Scientist: The target is [Ribosomal protein bS18]-alanine N-acetyltransferase from Acholeplasmataceae.

Target sequence: MIRKASLDDLQTIVDLENKVFGHTLGYAFLKQELLENEFSRMYVYTKNNQIIAYLSYRQIDTNADILNFLVDTPFQNQGIGKSLFEHVLLDMKEDGVNSLVLEVRTSNERAIYFYKKYGATIVTTIKNYYETEDAYMMYMEVK

Starting minibinder: KRTPLEEIVFEILFKQGMQYLKQFAKKADKKKKKKIAEARKILEEAGSDPDGGFSPAELKRLVRSLLRKVKQ

Predicted structure:
């Protein structure tokens, strides 16, 4: 089940970020995004009341940018990420969004292929964006 | 200097940075509004460079730095 995140979800999201990424945006940051940033959108994918995937993005006018997107390790490669991402793309399209920007670690070949399937292309490289690793900045149209 | 795709993304990033600064200004006291005005001038100067001196990557870093400063 895909639904908007709530305040009660934030600690679980922090735990998932640490588990999957090895780091987190942090509870205080996510709380500020959820409660105070009118441009922020946060979605969770739940199974049996358990959050197993999460996608946060910001939307301004016709443009969006992904903040974080993860699927819990045991649930990867089961179409969950695809389902969550496509749900969010539909919401973006309904809101009049036509463009999406994101960053991805240059070593994350799986994520890069995933985004390319939706027409995303690499725009440039951001040196040391992830402290010890470069990022690709990617762009795609939301059709 | 920027490719056509970089121009598109540059304009998106520029607009996003300006809208964030506007959002923060709504809830800011007089002292923070001055910091935000200074950050806005810096961002506008980067966006108006006729030679396209900033890449999308450099603009992303600048916006992050400016937003961090105004949140302090």
């Amino acid at each position: 089940m895909i639904r908007k995140a709530s305040l009660d979800d934030l600690q679980t999201i922090v735990d998932l970020e640490n588990k999957v990424f090895g780091h987190t945006l942090g509870y205080a940051f996510l709380k500020q995004e959820l409660l105070e940033n009118e441009f922020s959108r946060m979605y969770v994918y739940t199974k049996n009341n358990q959050i197993i995937a999460y996608l946060s993005y910001r939307q301004i006018d016709t443009n969006a940018d992904i903040l974080n997107f993860l699927v819990d390790t045991p649930f990867q490669n089961q179409g969950i990420g695809k389902s969550l991402f496509e749900h969010v793309l539909l919401d973006m399209k309904e809101d009049g969004v036509n463009s999406l920007v994101l960053e991805v670690r240059t070593s994350n070949e799986r994520a890069i292929y995933f985004y390319k399937k939706y027409g995303a292309t690499i725009v440039t490289t951001i040196k040391n964006y992830y402290e010890t690793e470069d990022a690709y900045m990617m762009y795609m149209e939301v059709k | 200097k920027r490719t056509p795709l970089e121009e598109i993304v540059f304009e998106i990033l520029f607009k996003q940075g300006m809208q964030y600064l506007k959002q923060f200004a709504k809830k800011a006291d007089k002292k923070k509004k001055k910091k935000i005005a200074e950050a806005r001038k810096i961002l506008e100067e980067a966006g108006s460079d006729p030679d396209g001196g900033f890449s999308p990557a450099e603009l992303k870093r600048l916006v992050r730095s400016l937003l961090r400063k105004v949140k302090q």

Structures and binding changes alike are computed rather than measured, reflecting how a model rates each variant's predicted interface.

What happens if the binder takes L to A at position 5, E to N at 6, A to L at 57 and K to R at 60?

Colleague: That variant ranks far lower than the start, with no reliable placement on the target. Binder L5 originally rests on target V123 and Y139, which alanine may be too short to reach, while leucine could crowd target I126 where A57 sat. The four mutations can't be judged separately.

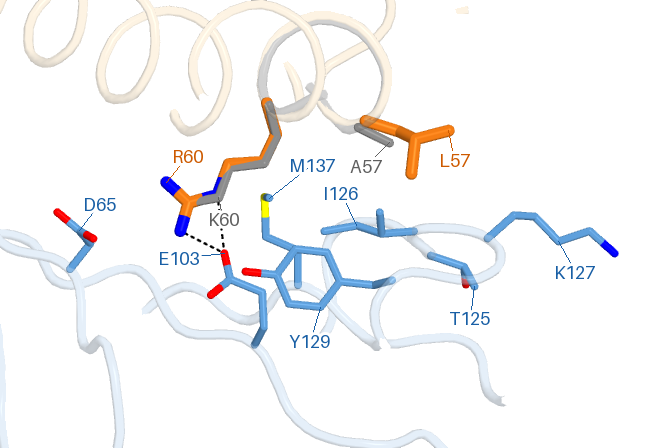
K to R at 60 and A to L at 57 near target E103 and I126, with old side chains gray, new ones orange and target residues blue. Here and below, any dashes link polar atoms that lie close in one sampled model; a bond that most other predictions lack is treated as absent in the text.

Scientist: How about Y to W at position 20, P to E at 56, A to D at 57 and R to E at 64?

Colleague: Predicted affinity decreases sharply, and the binding mode is unresolved. Binder P56, A57 and R64 lay against target M137, I126 and Y129, a largely nonpolar surface that probably suits acids poorly. Tryptophan also replaces a tyrosine that hydrogen-bonded to target R58.

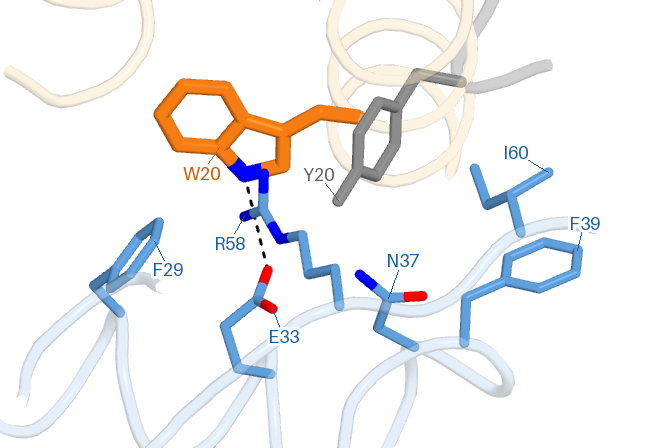
Y to W at 20 beside target F39, R58 and I60.

Scientist: And L to Y at position 13, Q to M at 16, P to V at 56 and K to R at 60?

Colleague: This ranks higher and becomes the best design so far. Where leucine touched target M137, tyrosine lies on V101 and hydrogen-bonds to D65. Methionine gives up glutamine's bond to D65 but spreads across target I60, N63 and A64. Valine keeps proline's contact with M137. Arginine preserves the salt bridge to target E103 and adds a hydrogen bond to Y129. Any of these could contribute, and all carry forward.

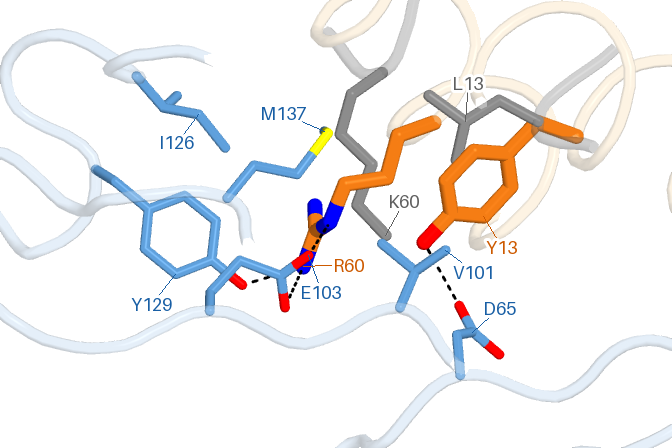
K to R at 60 and L to Y at 13 with target D65, V101, E103 and Y129.

Scientist: From there, what about Y to K at position 13, K to D at 15, F to Y at 24 and L to K at 67?

Colleague: It ranks much lower, without a dependable pose. Binder K15 and F24 only grazed the target, so likelier costs are losing the Y13 ring from target V101 and the leucine from target Q32 and N37.

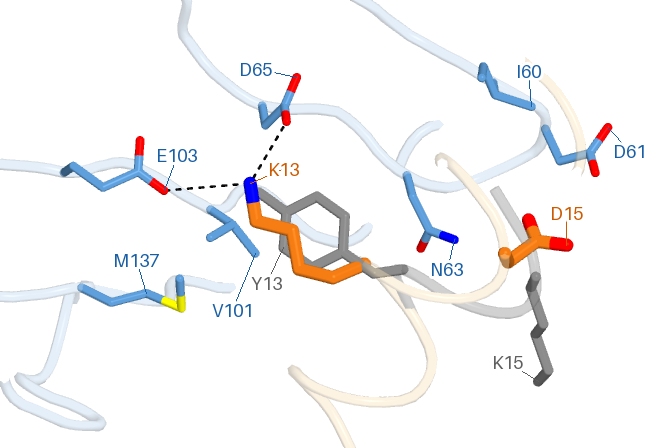
Y to K at 13 and K to D at 15 near target N63, D65 and V101.

Scientist: Take E to Q at position 6, I to E at 42, R to D at 64 and S to K at 65.

Colleague: Predicted affinity decreases. Binder R64 formed salt bridges with target D65 and E103, whereas aspartate just hydrogen-bonds to Y129, plausibly a poor trade near those acids. Glutamine at 6 exchanges a bond to target T124 for one to the V123 backbone. Binder positions 42 and 65 make no lasting contact before or after.

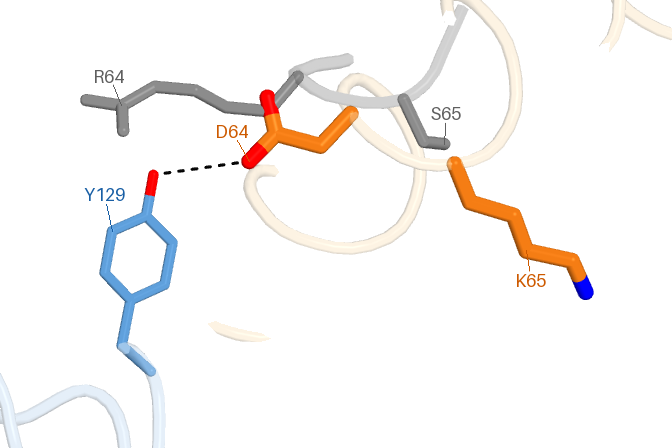
R to D at 64 and S to K at 65 with target Y129, the old binder laid onto the new pose.

Scientist: What do Q to E at position 23 and R to N at 60 do?

Colleague: Together they rank far lower. Glutamate still touches target F39 but brings negative charge close to E38. Asparagine hydrogen-bonds to target E103, yet loses arginine's salt bridge and its hold on Y129. Both mutations seem to worsen the match with an acidic surface.

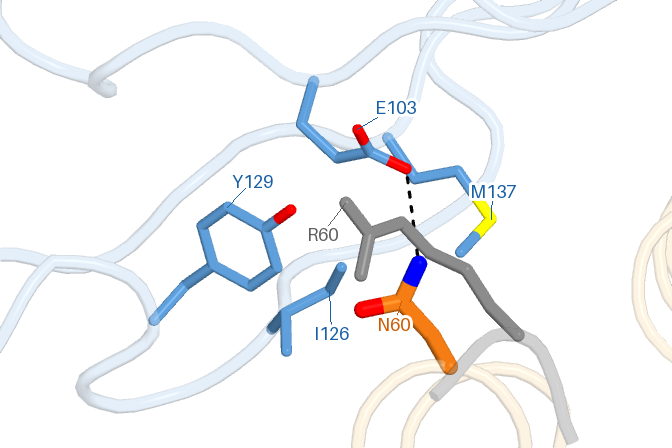
R to N at 60 among target E103, Y129 and M137.

Scientist: Suppose we use V to F at position 9, Q to W at 23, A to S at 57 and R to L at 64.

Colleague: There is a large decrease in predicted affinity, and no trustworthy complex emerges. Binder V9 nestled among target V101, V123 and Y139, where phenylalanine may be too bulky. Leucine at 64 also cannot form arginine's salt bridges.

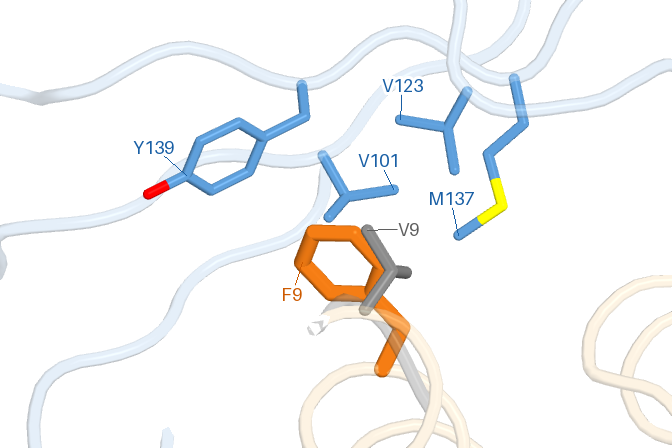
V to F at 9 against target V101, V123 and Y139.

Scientist: How does E to H at position 6 fare with Y to S at 13, M to E at 16 and R to D at 60?

Colleague: It ranks far lower, and its placement is uncertain. Binder M16 covered target I60, close to D65, and binder R60 paired with target E103. Acids at both positions would probably be repelled, while serine removes the ring covering target V101.

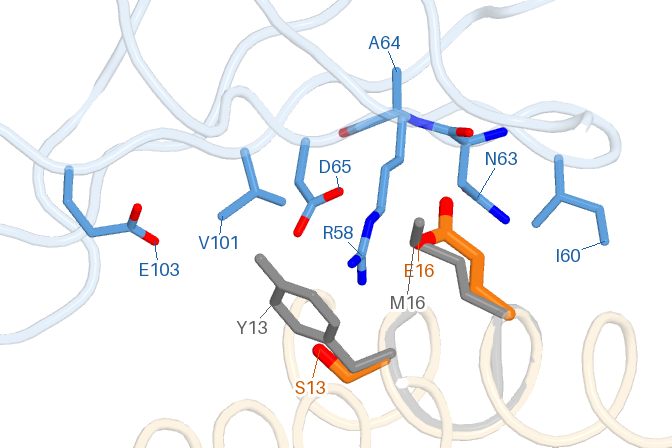
M to E at 16 and Y to S at 13 near target I60, D65 and V101, laid onto the earlier design's pose.

Scientist: What about K to Q at position 15 and Y to Q at 20?

Colleague: Predicted affinity increases, making this the best design so far. Like tyrosine, binder Q20 touches target F39 and I60, but its amide also hydrogen-bonds to N37 and R58, which may suit this partly polar patch. Position 15 goes from brushing target N63 to no stable contact. Elsewhere, binder L5 and I8 regain target Y139, and Y13 loses its bond to D65. Both mutations stay, though their shares are unknown.

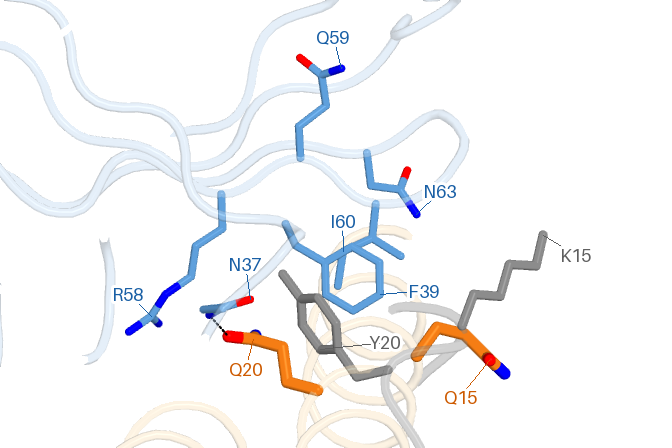
Y to Q at 20 and K to Q at 15 with target N37, F39, R58 and N63.

Scientist: And M to I at position 16 with R to F at 61?

Colleague: The pair ranks lower. Methionine reached target R58, I60, N63, A64 and D65, while the shorter, branched isoleucine keeps only I60 and D65. Phenylalanine lies on target I126 and Y129 but forfeits arginine's bonds to the backbone of K127 and N128. Either loss could matter.

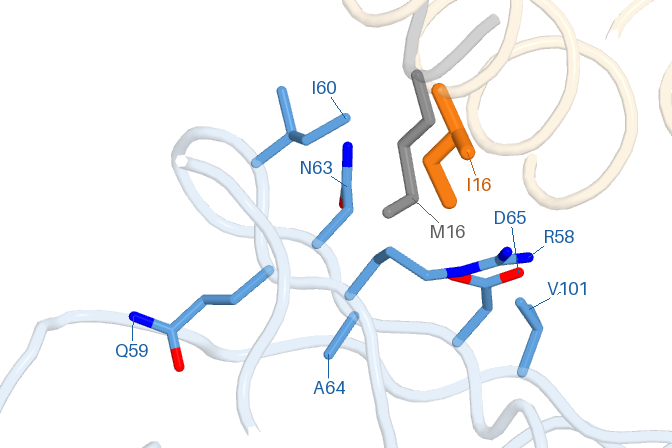
M to I at 16 beside target R58, I60, N63 and D65.

Scientist: Consider L to H at position 5, V to E at 9, R to K at 60 and L to I at 67.

Colleague: Predicted affinity decreases steeply, with no convincing pose. I suspect the glutamate, which puts charge where binder V9 met target V101, V123, M137 and Y139. Lysine at 60 already paired with target E103 in the starting design, so it seems a milder change.

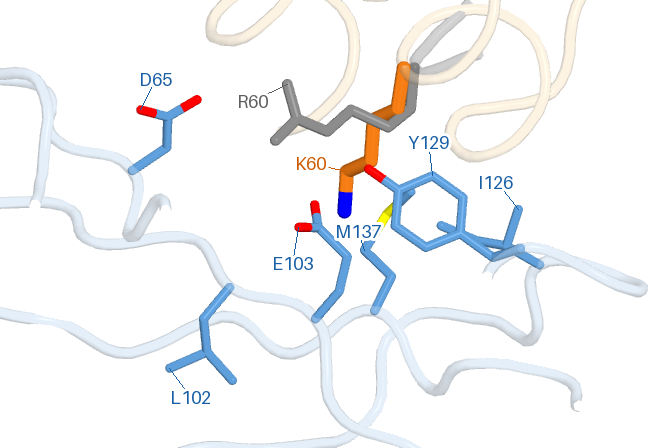
R to K at 60 near target D65, E103 and Y129, laid onto the earlier design's pose.

Scientist: What follows from L to V at position 5, I to E at 8, I to M at 12 and R to H at 61?

Colleague: A far lower ranking, and the model cannot settle where the binder sits. Binder L5, I8 and I12 all leaned on target Y139. Shortening one, charging another and reshaping the third may break up that hydrophobic cluster.

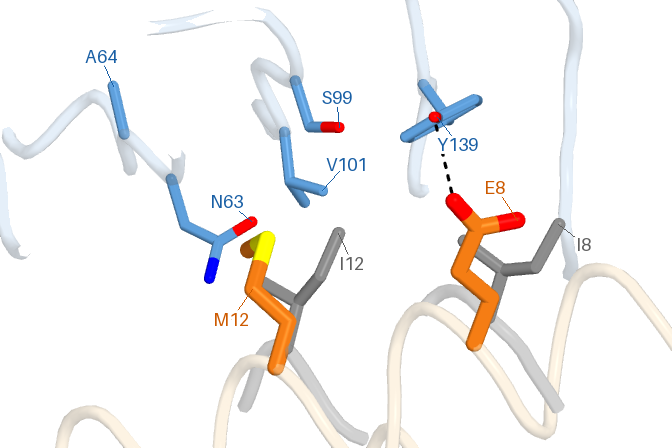
I to M at 12 and I to E at 8 around target V101 and Y139.

Scientist: Try Y to I at position 13, M to D at 16, Q to W at 20 and R to W at 60.

Colleague: That ranks much lower. Isoleucine keeps target M137 but loses V101 and tyrosine's hydrogen bond to E103. Aspartate bonds to target N63, though it sits near the like-charged D65. The tryptophans find surfaces to cover, but give up bonds to target N37 and R58 at position 20, and salt bridges to D65 and E103 at 60. Bulk apparently doesn't replace those polar pairings.

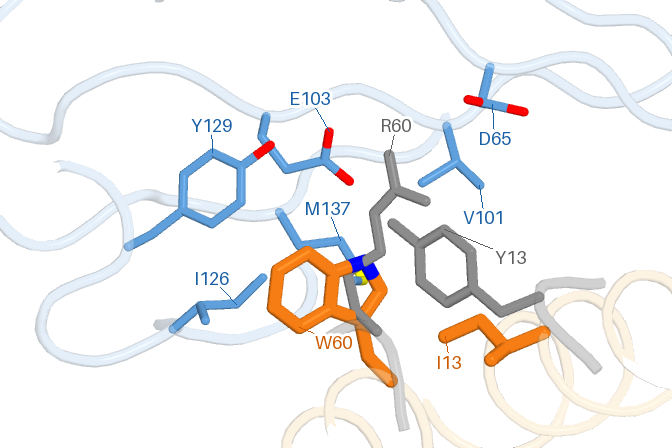
R to W at 60 and Y to I at 13 with target D65, E103 and M137.

Scientist: How about E to D at position 6, V to A at 9, Q to F at 20 and R to E at 60?

Colleague: Predicted affinity decreases greatly, leaving no credible pose. Glutamate at 60 would face target D65 and E103, probably turning attraction into repulsion. Alanine may underfill valine's hydrophobic site, and phenylalanine cannot make glutamine's hydrogen bonds.

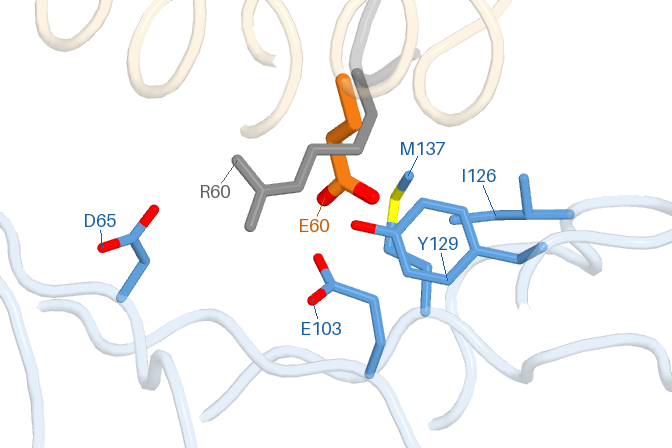
R to E at 60 near target D65 and E103, laid onto the earlier design's pose.

Scientist: And E to S at position 6 with M to Y at 16?

Colleague: This variant also ranks far lower, with its position undetermined. Binder E6 touched only target V123, whereas M16 fitted along I60, N63, A64 and D65. A rigid ring may not follow that surface, though the serine can't be excluded as a cause.

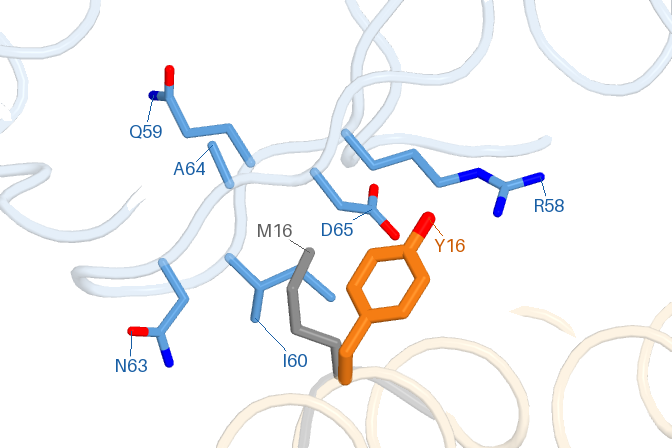
M to Y at 16 by target I60, N63 and D65, laid onto the earlier design's pose.

Scientist: What happens with Y to D at position 13, Q to T at 20, F to D at 24 and R to K at 61?

Colleague: Predicted affinity decreases markedly. Aspartate at 13 loses the ring's contacts and approaches target D65, likely repelling it. Threonine scarcely reaches the patch glutamine bonded to, and position 24 lets go of target N37. Lysine looks gentler, retaining target I126 and the bond to K127's backbone.

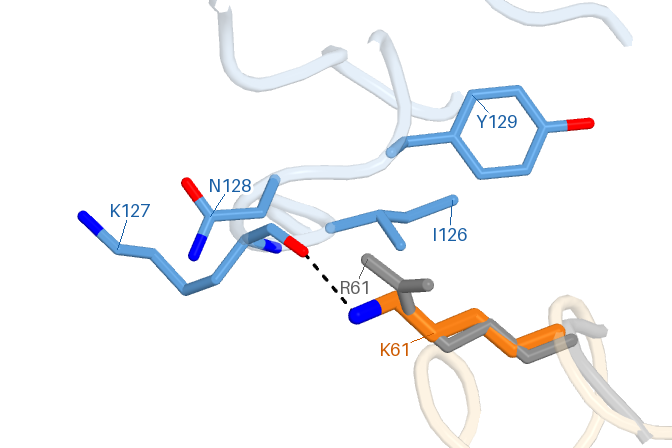
R to K at 61 beside target I126, K127 and N128.

Scientist: What about Q to S at position 23, I to E at 42, R to L at 61 and K to M at 71?

Colleague: It ranks higher, and all four mutations enter the best design so far. Serine adds a hydrogen bond to target E38. Leucine trades arginine's backbone bonds for a nonpolar fit on target I126 and Y129. Methionine lies along target F29, Q32 and E33, losing lysine's salt bridge to E33 but also its like-charge encounter with R58, which may help. Position 42 remains out of steady contact.

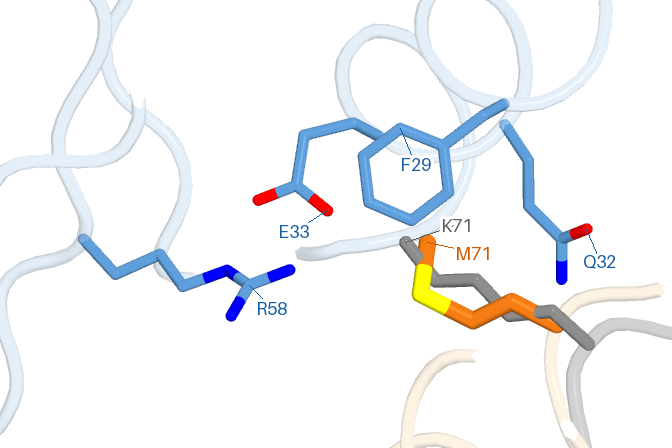
K to M at 71 among target F29, Q32, E33 and R58.

Scientist: And V to M at position 9, Y to V at 13, Q to R at 20 and M to A at 71?

Colleague: Predicted affinity decreases by a wide margin. Methionine at 9 keeps valine's contacts and adds target M138, so the losses probably lie elsewhere. Valine at 13 hardly reaches target M137, and alanine at 71 disengages. Arginine gains a salt bridge to target E33 but sits beside the positive R58, losing glutamine's hydrogen bonds.

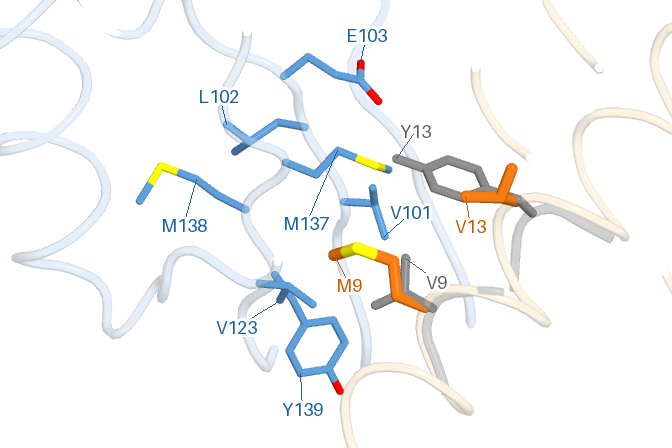
V to M at 9 and Y to V at 13 with target V101, E103, M137 and Y139.

Scientist: Which design is best overall, and what does this target want?

Colleague: The variant that introduced S23, E42, L61 and M71 ranks far higher than the start, with a confidently predicted interface.

Final sequence: KRTPLEEIVFEIYFQMGMQQLKSFAKKADKKKKKKIAEARKELEEAGSDPDGGFSVAELRLLVRSLLRKVMQ

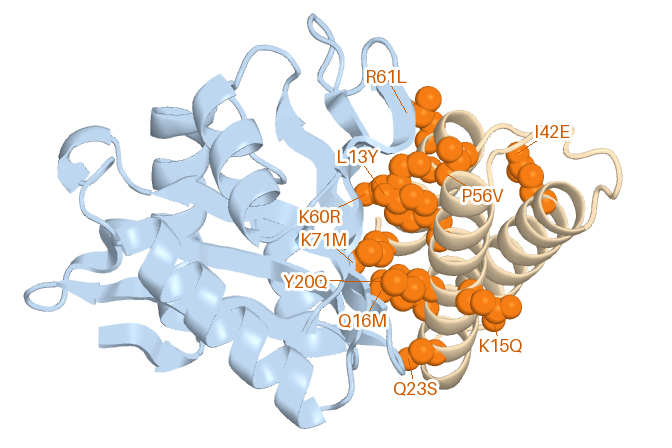
The whole final complex, target pale blue and binder pale orange, with side chains that differ from the start as orange spheres.

Colleague: Mutations always came in groups, so individual preferences are inferences. On the binder's first helix, the predictions favor aliphatic residues at 5, 8, 9 and 12 against target V101, V123 and Y139. They favor tyrosine at 13 reaching target E103, flexible methionine at 16 across I60, glutamine at 20 bonding to N37 and R58, and serine at 23 beside E38.

On the third helix, they favor small nonpolar residues at 56 and 57 over target M137 and I126, arginine at 60 paired with E103, leucine at 61 and arginine at 64 on Y129, and methionine at 71 by F29.

They disfavor acids facing target E38, D65 or E103, charges in the hydrophobic cluster, smaller side chains at 13, and a rigid ring at 16.